Antibody recognition of a bacterial DUF2846 domain-containing protein

Target, a bacterial DUF2846 domain-containing protein: MATGGTLILERNSERDIKFRDMYVLVDDMPEENVLFGQSLEVPLAPGEHRLRITNRLFHDEATFTVHEGETVRFTGINVLKPGVLNLVAMASGGVVYKPVLERN

Starting antibody Fv, with VH and VL each numbered sequentially: VH: QVQLLQGGAGLLKPSETLSLTCAVYGGSLSGYLWSWIRQPPGKGLEWIGEIFYEGNINYNPSLESRISISVDTSKNQVFLRVRFVTAADTAVYFCSGDPVLGPDTNALDIWGQGTMVTVSS VL: DIVMTQSPLSLPVTPGEPASISCRSSQSLLASNGNSYLVWYLQKPGQAPHLLIYLASNRASGVPGRFSGSGSGTDFTLKISRVEVEDVGVYYCMQTRRLPYTFGQGTKLEIK

Predicted starting complex, target first:
């Protein structure tokens, strides 16, 4: 009998710059590194949880509730800041990429 | 091609504040994740902390209460401050950069020349 | 904190001979993404450290091919296939798996 639910974090968005690790912290669990194209599946007890992602440069956080038997899905994206192409920004020194959590 | 030139005070008395600068030439502050590392005379290396431009700052917990790392974008410089120094803070201090454009190596690719800091006993 | 232990601490070698330096971590440096977060540096006398190997086995740009890194998890090795006089200095491993990042105590390679 299942006693809780599941968090799935995927890193597969076309908006992702597709490099740099994404560091994923769920509650006080050990941090994990997720590459583009990978996913992380975490069994969780029912109740409120925290999800933090970072690329070591910036971070983003979300809180969410897991119900018994529920799967909660997020997409983590290392996205280039608006107004520039995703490949060139860092060379100019004026554009950065940031991690963004999006709930599916 | 990016070069780091360090500056700041070299001789301090106990309880003073250590202030060091790392000037970045030939590149942008936003091109690297910047770290400070120290090396006591004749000893190994200790990671002090890191900063990205206007983003995250991480400190070694052993020093966190006494240190701050910051940037000045107008001067293209990275700074380290260490408050309440003691003889144990005597070391060569290095600034170093981990490139942010490209694969995440988590490796310190460019290094400043080092600044010797001596705290009298 | 992850403790990094290097051996040997002193490594006298004759030019032209191979050298091998071991680095062991108190916790696994292997992430679920398949990478081991282990870096090697050389600090030549009077200089800042410079990067040799990242992610356990990748040679940094400009590093001679005689340097190679291997290992995964907790046990890592740096090898120099034929030591040259300019290779003298102190070799450090560093883990970047968990904050705070930590270094091994160093291995001094010197010509005997």
């Amino acid at each position: 009998m299942a006693t809780g639910g599941t968090l799935i974090l995927e890193r597969n968005s076309e908006r992702d710059i597709k490099f740099r690790d994404m560091y994923v912290l769920v509650d006080d669990m050990p941090e994990e590194n997720v590459l583009f194209g990978q996913s992380l599946e975490v069994p969780l007890a029912p109740g409120e949880h925290r999800l933090r992602i970072t690329n070591r440069l910036f971070h983003d956080e979300a809180t969410f509730t897991v119900h018994e038997g529920e799967t909660v899905r997020f997409t983590g994206i290392n996205v280039l800041k608006p107004g520039v192409l995703n490949l060139v920004a860092m060379a100019s020194g004026g554009v950065v990429y940031k991690p963004v959590l999006e709930r599916n | 091609q990016v070069q780091l030139l360090q500056g700041g005070a070299g001789l301090l008395k106990p309880s003073e504040t250590l202030s060091l600068t790392c000037a970045v030439y030939g590149g942008s502050l936003s091109g690297y994740l910047w770290s400070w590392i120290r090396q006591p005379p004749g000893k190994g290396l200790e990671w002090i902390g890191e900063i990205f431009y206007e983003g995250n700052i991480n400190y070694n917990p052993s020093l966190e209460s006494r240190i701050s790392i910051s940037v000045d974008t107008s001067k293209n410089q990275v700074f380290l401050r260490v408050r309440f120094v003691t003889a144990a803070d005597t070391a060569v201090y290095f600034c170093s950069g981990d490139p942010v454009l490209g694969p995440d190596t988590n490796a310190l690719d460019i290094w400043g020349q080092g600044t010797m800091v001596t705290v009298s006993s | 904190d992850i403790v990094m232990t290097q051996s040997p601490l002193s490594l006298p070698v004759t030019p032209g001979e191979p050298a091998s330096i071991s680095c062991r971590s108190s916790q696994s440096l292997l992430a679920s993404n398949g990478n081991s977060y282990l870096v090697w540096y050389l600090q030549k006398p009077g200089q800042a450290p410079h990067l040799l190997i990242y992610l356990a086995s990748n040679r940094a740009s400009g590093v001679p091919g005689r340097f190679s890194g291997s290992g995964s998890g907790t046990d890592f090795t740096l090898k120099i296939s034929r030591v040259e006089v300019e290779d003298v200095g102190v070799y450090y491993c560093m883990q970047t798996r968990r904050l705070p990042y930590t270094f091994g105590q160093g291995t001094k390679l010197e010509i005997k």

All structures and binding effects described here were computed, and none has been tested by experiment.

Round 1. The change VL N33S shortened a CDR-L1 residue that lay against the target's N33 and L35. Computed binding went up, and the variant became the template. Serine kept both contacts and added main-chain hydrogen bonds with target N33 and Q38, while VL S32 gained one to the target's N33 backbone. The smaller side chain probably let the loop settle closer.

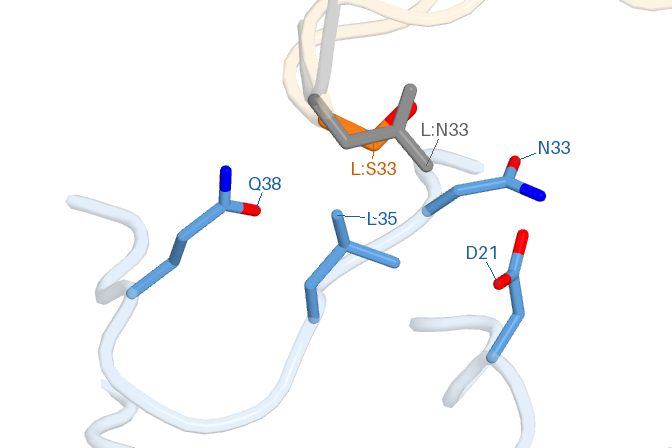
VL N33S near target D21, N33, L35 and Q38, with the old side chain gray, the new one orange and target residues blue. Only one of the repeated predictions is pictured each time, with dashes for its possible hydrogen bonds; only those that persist from model to model count as bonds in the text.

Round 2. VL S32K replaced a serine hydrogen-bonded to target E32 and the backbone of target N33. Predicted binding was stronger, and the change was kept. Lysine retained only the main-chain bond to E32 but also lay against that glutamate. Added contact and complementary charge may have helped, although no salt bridge appeared.

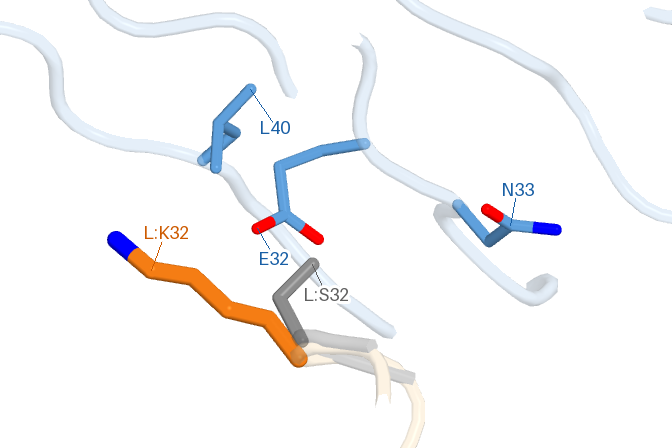
VL S32K with target E32, N33 and L40.

Round 3. VL S33L put a bulkier, nonpolar residue where serine met target N33, L35 and Q38. It scored below the template and was dropped. Leucine touched target V34 and Q38 and kept the bond to Q38, but lost N33 and L35. Its bulk likely disturbed the close backbone pairing.

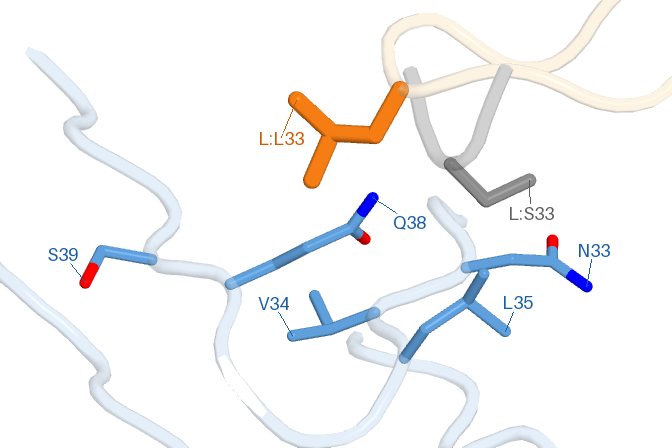
VL S33L with target N33, V34, L35, Q38 and S39.

Round 4. VL K32R exchanged the lysine beside target E32 for another cation. Computed binding went down, so lysine stayed. Arginine reached target L40 and the S39 backbone, and VH D104 gained contacts, but the main-chain bonds from VL positions 32 and 33 to target E32, N33 and Q38 disappeared. Loop placement seemed to matter more than charge alone.

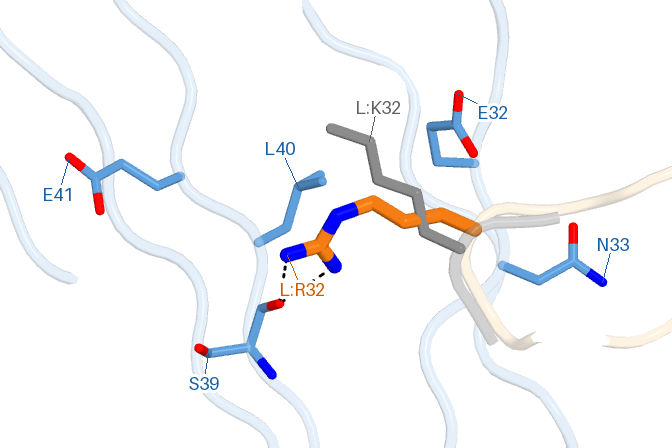
VL K32R with target E32, N33, S39, L40 and E41.

Round 5. VH S28L, F52W and D104L were combined with VL A31L. The original residues had, respectively, touched target S92, rested on L57 and F58, formed a salt bridge with R20, and touched N33. The variant scored far below the template and was discarded. It could not be placed reliably on the target; crowding or the loss of aspartate's charge was plausible, but no single change could be blamed.

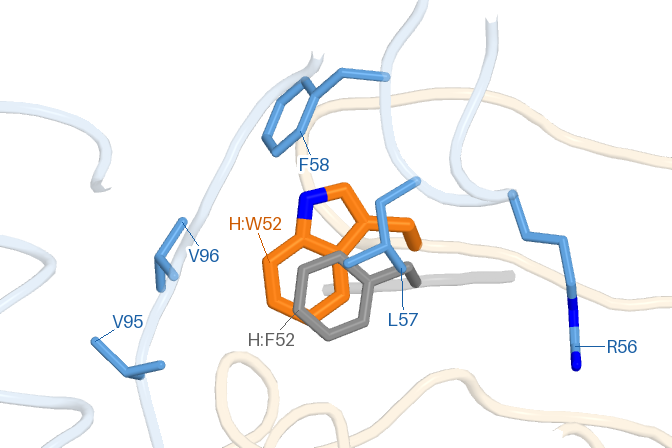
VH F52W with target R56, L57, F58, V95 and V96.

Round 6. VH F52I, E54K and G102H were combined with VL K32G. Phenylalanine had covered target L57 and F58, glutamate and glycine had grazed F58 and F19, and lysine had held E32. Predicted binding was much weaker, and the template stood. With no dependable model of this complex, the cause remained unresolved.

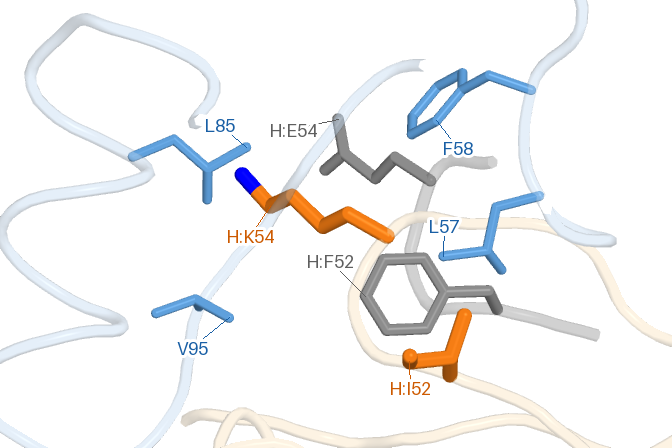
VH F52I and E54K with target L57, F58, L85 and V95.

Round 7. VH S28R, G31N, N56D and D98S spanned all three heavy-chain CDRs. Serine had touched target S92, and glycine had brushed G93 and G94. Asparagine had hydrogen-bonded to T54, H59 and the L57–F58 backbone, while aspartate had formed salt bridges with R20 and R56. The set was predicted to stabilize the complex, and all four entered the template. VH R28 and S30 bonded to the backbone of target A91 and G93, respectively. VH D56 kept the bonds to L57 and H59 and lay along L57–H59, whereas VH N31 and S98 made no lasting contact. The two salt bridges were evidently expendable in this combination, but the gain could not be assigned to one change.

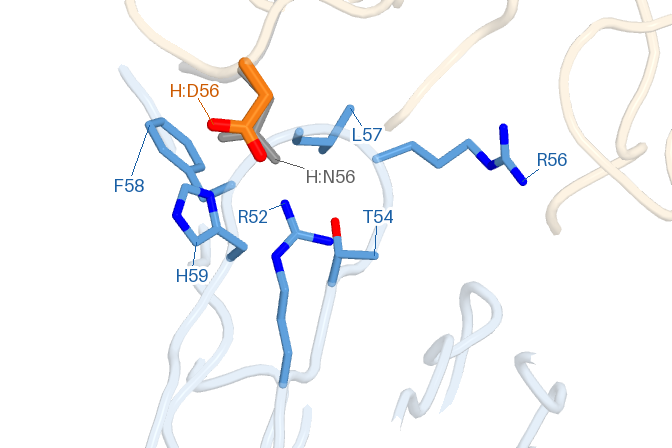
VH N56D with target R52, T54, R56, L57, F58 and H59.

Round 8. VH R28K and D104E accompanied VL Y37F and R97S. The VH residues had engaged target A91–G93 and R20, respectively. Tyrosine had hydrogen-bonded to target D21 and N33, and VL R97 had paired with E32 and bonded to N33. Computed binding fell sharply, and none was kept. Lysine bonded to the target's S92 backbone and glutamate retained R20, but phenylalanine only skimmed D21 and Y23, and serine bonded instead to R56 through its backbone. The salt bridge from VH E50 to target R56 also vanished. These combined polar losses probably outweighed the new contacts.

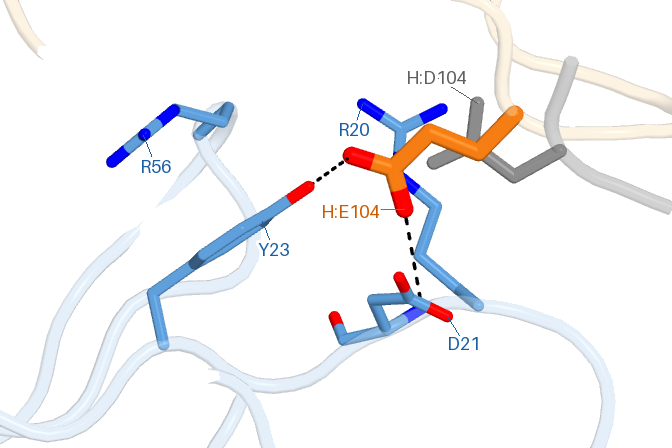
VH D104E with target R20, D21, Y23 and R56.

Round 9. VH Y53L removed a CDR-H2 ring resting against target V95. Predicted binding was about the same, and tyrosine stayed. Leucine found no steady partner, and VH R28 and S30 lost hold of target G93, suggesting that these contacts contributed little.

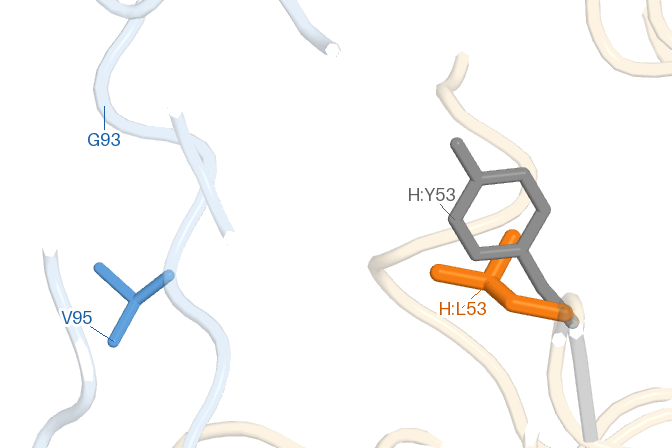
VH Y53L with target G93 and V95.

Round 10. VH L101H altered a CDR-H3 residue that lightly touched target F19, V96 and Y97. The variant scored level with the template and was not adopted. Histidine made similarly faint contacts with target F19, M90, G93, V95 and Y97, so neither side chain appeared to supply much grip.

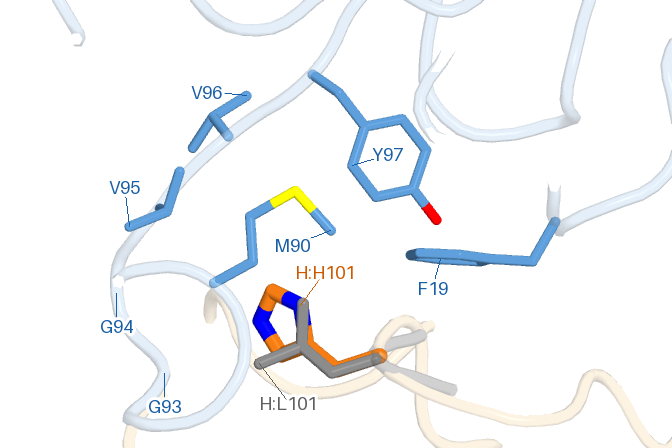
VH L101H with target F19, M90, G93, G94, V95, V96 and Y97.

Round 11. VH F52N substituted a small amide for the ring against target L57, F58 and V95. It was predicted to destabilize the complex greatly and was rejected. Asparagine bonded to the backbone of target R56 and L57 but left F58 and V95, while VH D56 lost its hold on L57 and F58. New hydrogen bonds apparently could not replace the burial of this hydrophobic patch.

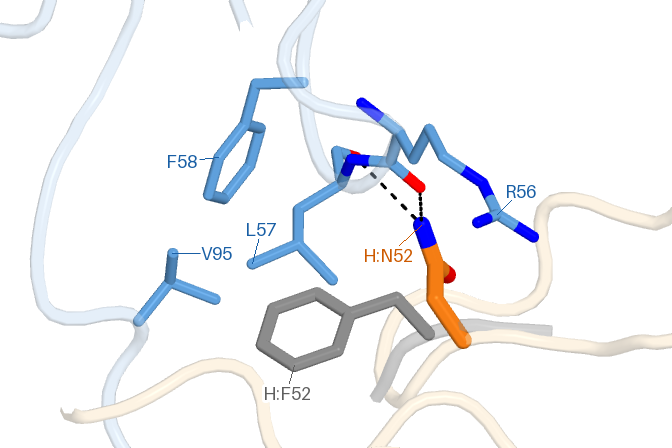
VH F52N with target R56, L57, F58 and V95.

Round 12. VH R28S restored the starting residue where arginine met target A91, S92 and G93. Computed binding hardly moved, and the template kept arginine. Serine only brushed S92, which implied that arginine's extra contacts were not essential to the gain in round 7.

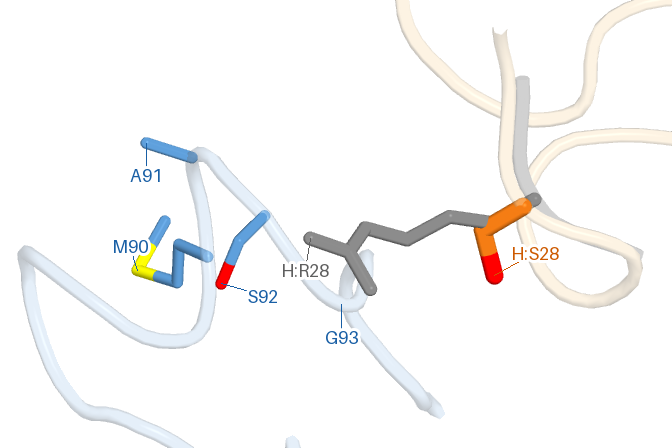
VH R28S with target M90, A91, S92 and G93.

Round 13. VH D56Y replaced the aspartate lying along target L57, F58 and H59. Predicted binding was weaker, so aspartate remained. Tyrosine kept the backbone bond to L57 and leaned on target R56 and L57, but lost F58 and H59; VH L33 also parted from L57. A short polar group able to bond with H59 seemed to fit better.

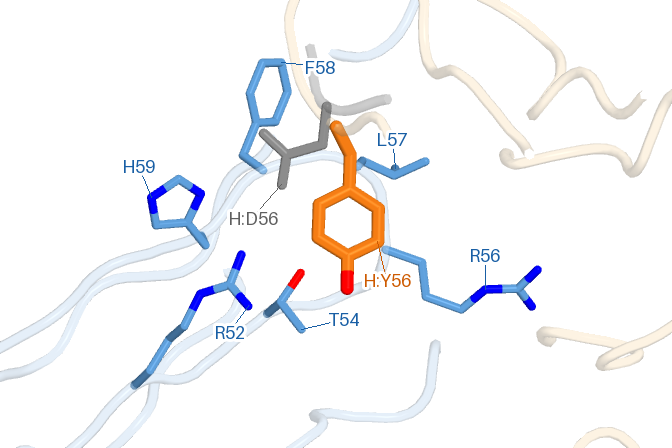
VH D56Y with target R52, T54, R56, L57, F58 and H59.

Round 14. VH Y53V put a small branched residue in place of the tyrosine against target V95. It scored much like the template, which was retained. Valine merely grazed target F58, again suggesting that the V95 contact from this position was dispensable.

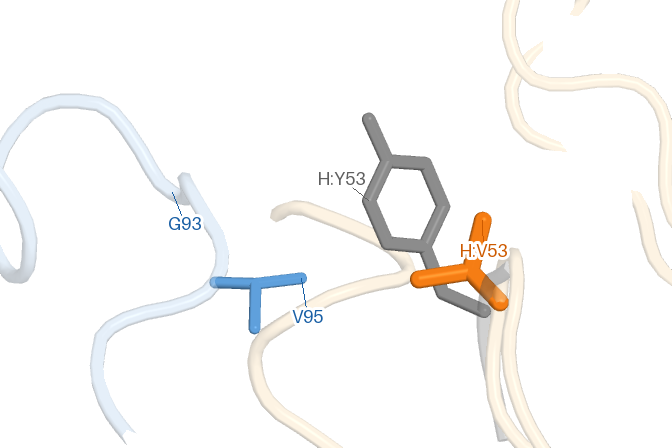
VH Y53V with target G93 and V95.

Round 15. VL Y37H changed the CDR-L1 tyrosine that touched and hydrogen-bonded to target D21 and N33. Computed binding went down, and the change was dropped. Histidine kept only the bond to N33, probably being too short to bridge both partners.

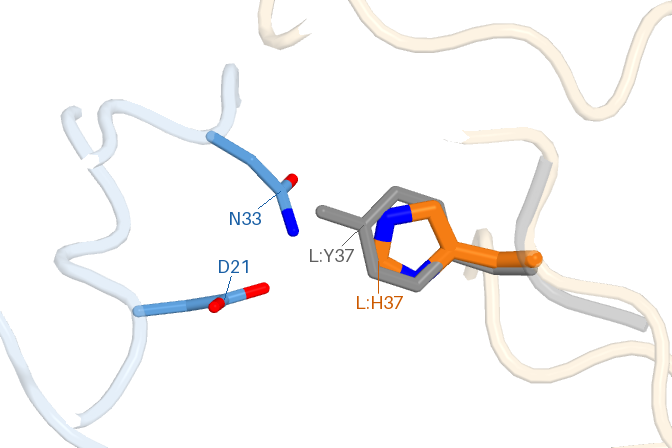
VL Y37H with target D21 and N33.

The best design was the template from round 7, carrying VL S32K and N33S with VH S28R, G31N, N56D and D98S. Its interface was modeled with confidence, and its predicted binding was far stronger than that of the starting antibody.

Final sequence: VH: QVQLLQGGAGLLKPSETLSLTCAVYGGRLSNYLWSWIRQPPGKGLEWIGEIFYEGDINYNPSLESRISISVDTSKNQVFLRVRFVTAADTAVYFCSGSPVLGPDTNALDIWGQGTMVTVSS VL: DIVMTQSPLSLPVTPGEPASISCRSSQSLLAKSGNSYLVWYLQKPGQAPHLLIYLASNRASGVPGRFSGSGSGTDFTLKISRVEVEDVGVYYCMQTRRLPYTFGQGTKLEIK

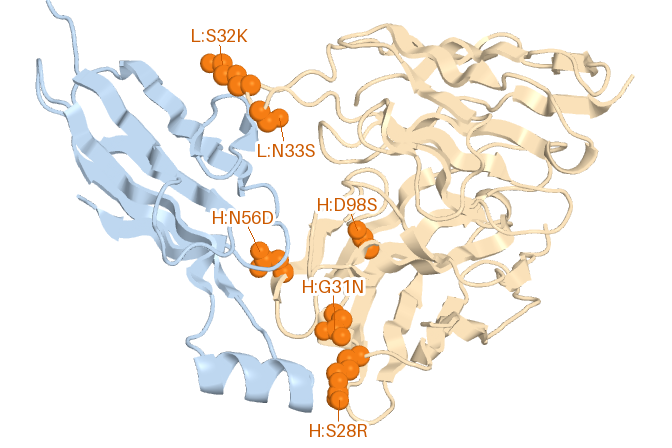
The final complex, with the target pale blue, the antibody pale orange and side chains differing from the start as orange spheres.

The predictions favored hydrophobic cover for target L57, F58 and V95, supplied by phenylalanine at VH 52, with a short polar residue at VH 56 bonding to H59. In CDR-L1 they favored lysine at VL 32 beside target E32, a small serine at VL 33 against N33 and L35, and tyrosine at VL 37 bridging D21 and N33. Salt bridges from VH E50, VH D104 and VL R97 to target R56, R20 and E32 completed the modeled interface, though none was tested alone. VH 28, 53 and 101 tolerated the replacements tried. The predictions argued against a small polar residue at VH 52, bulk at VH 56 or VL 33, arginine at VL 32 and a shorter ring at VL 37.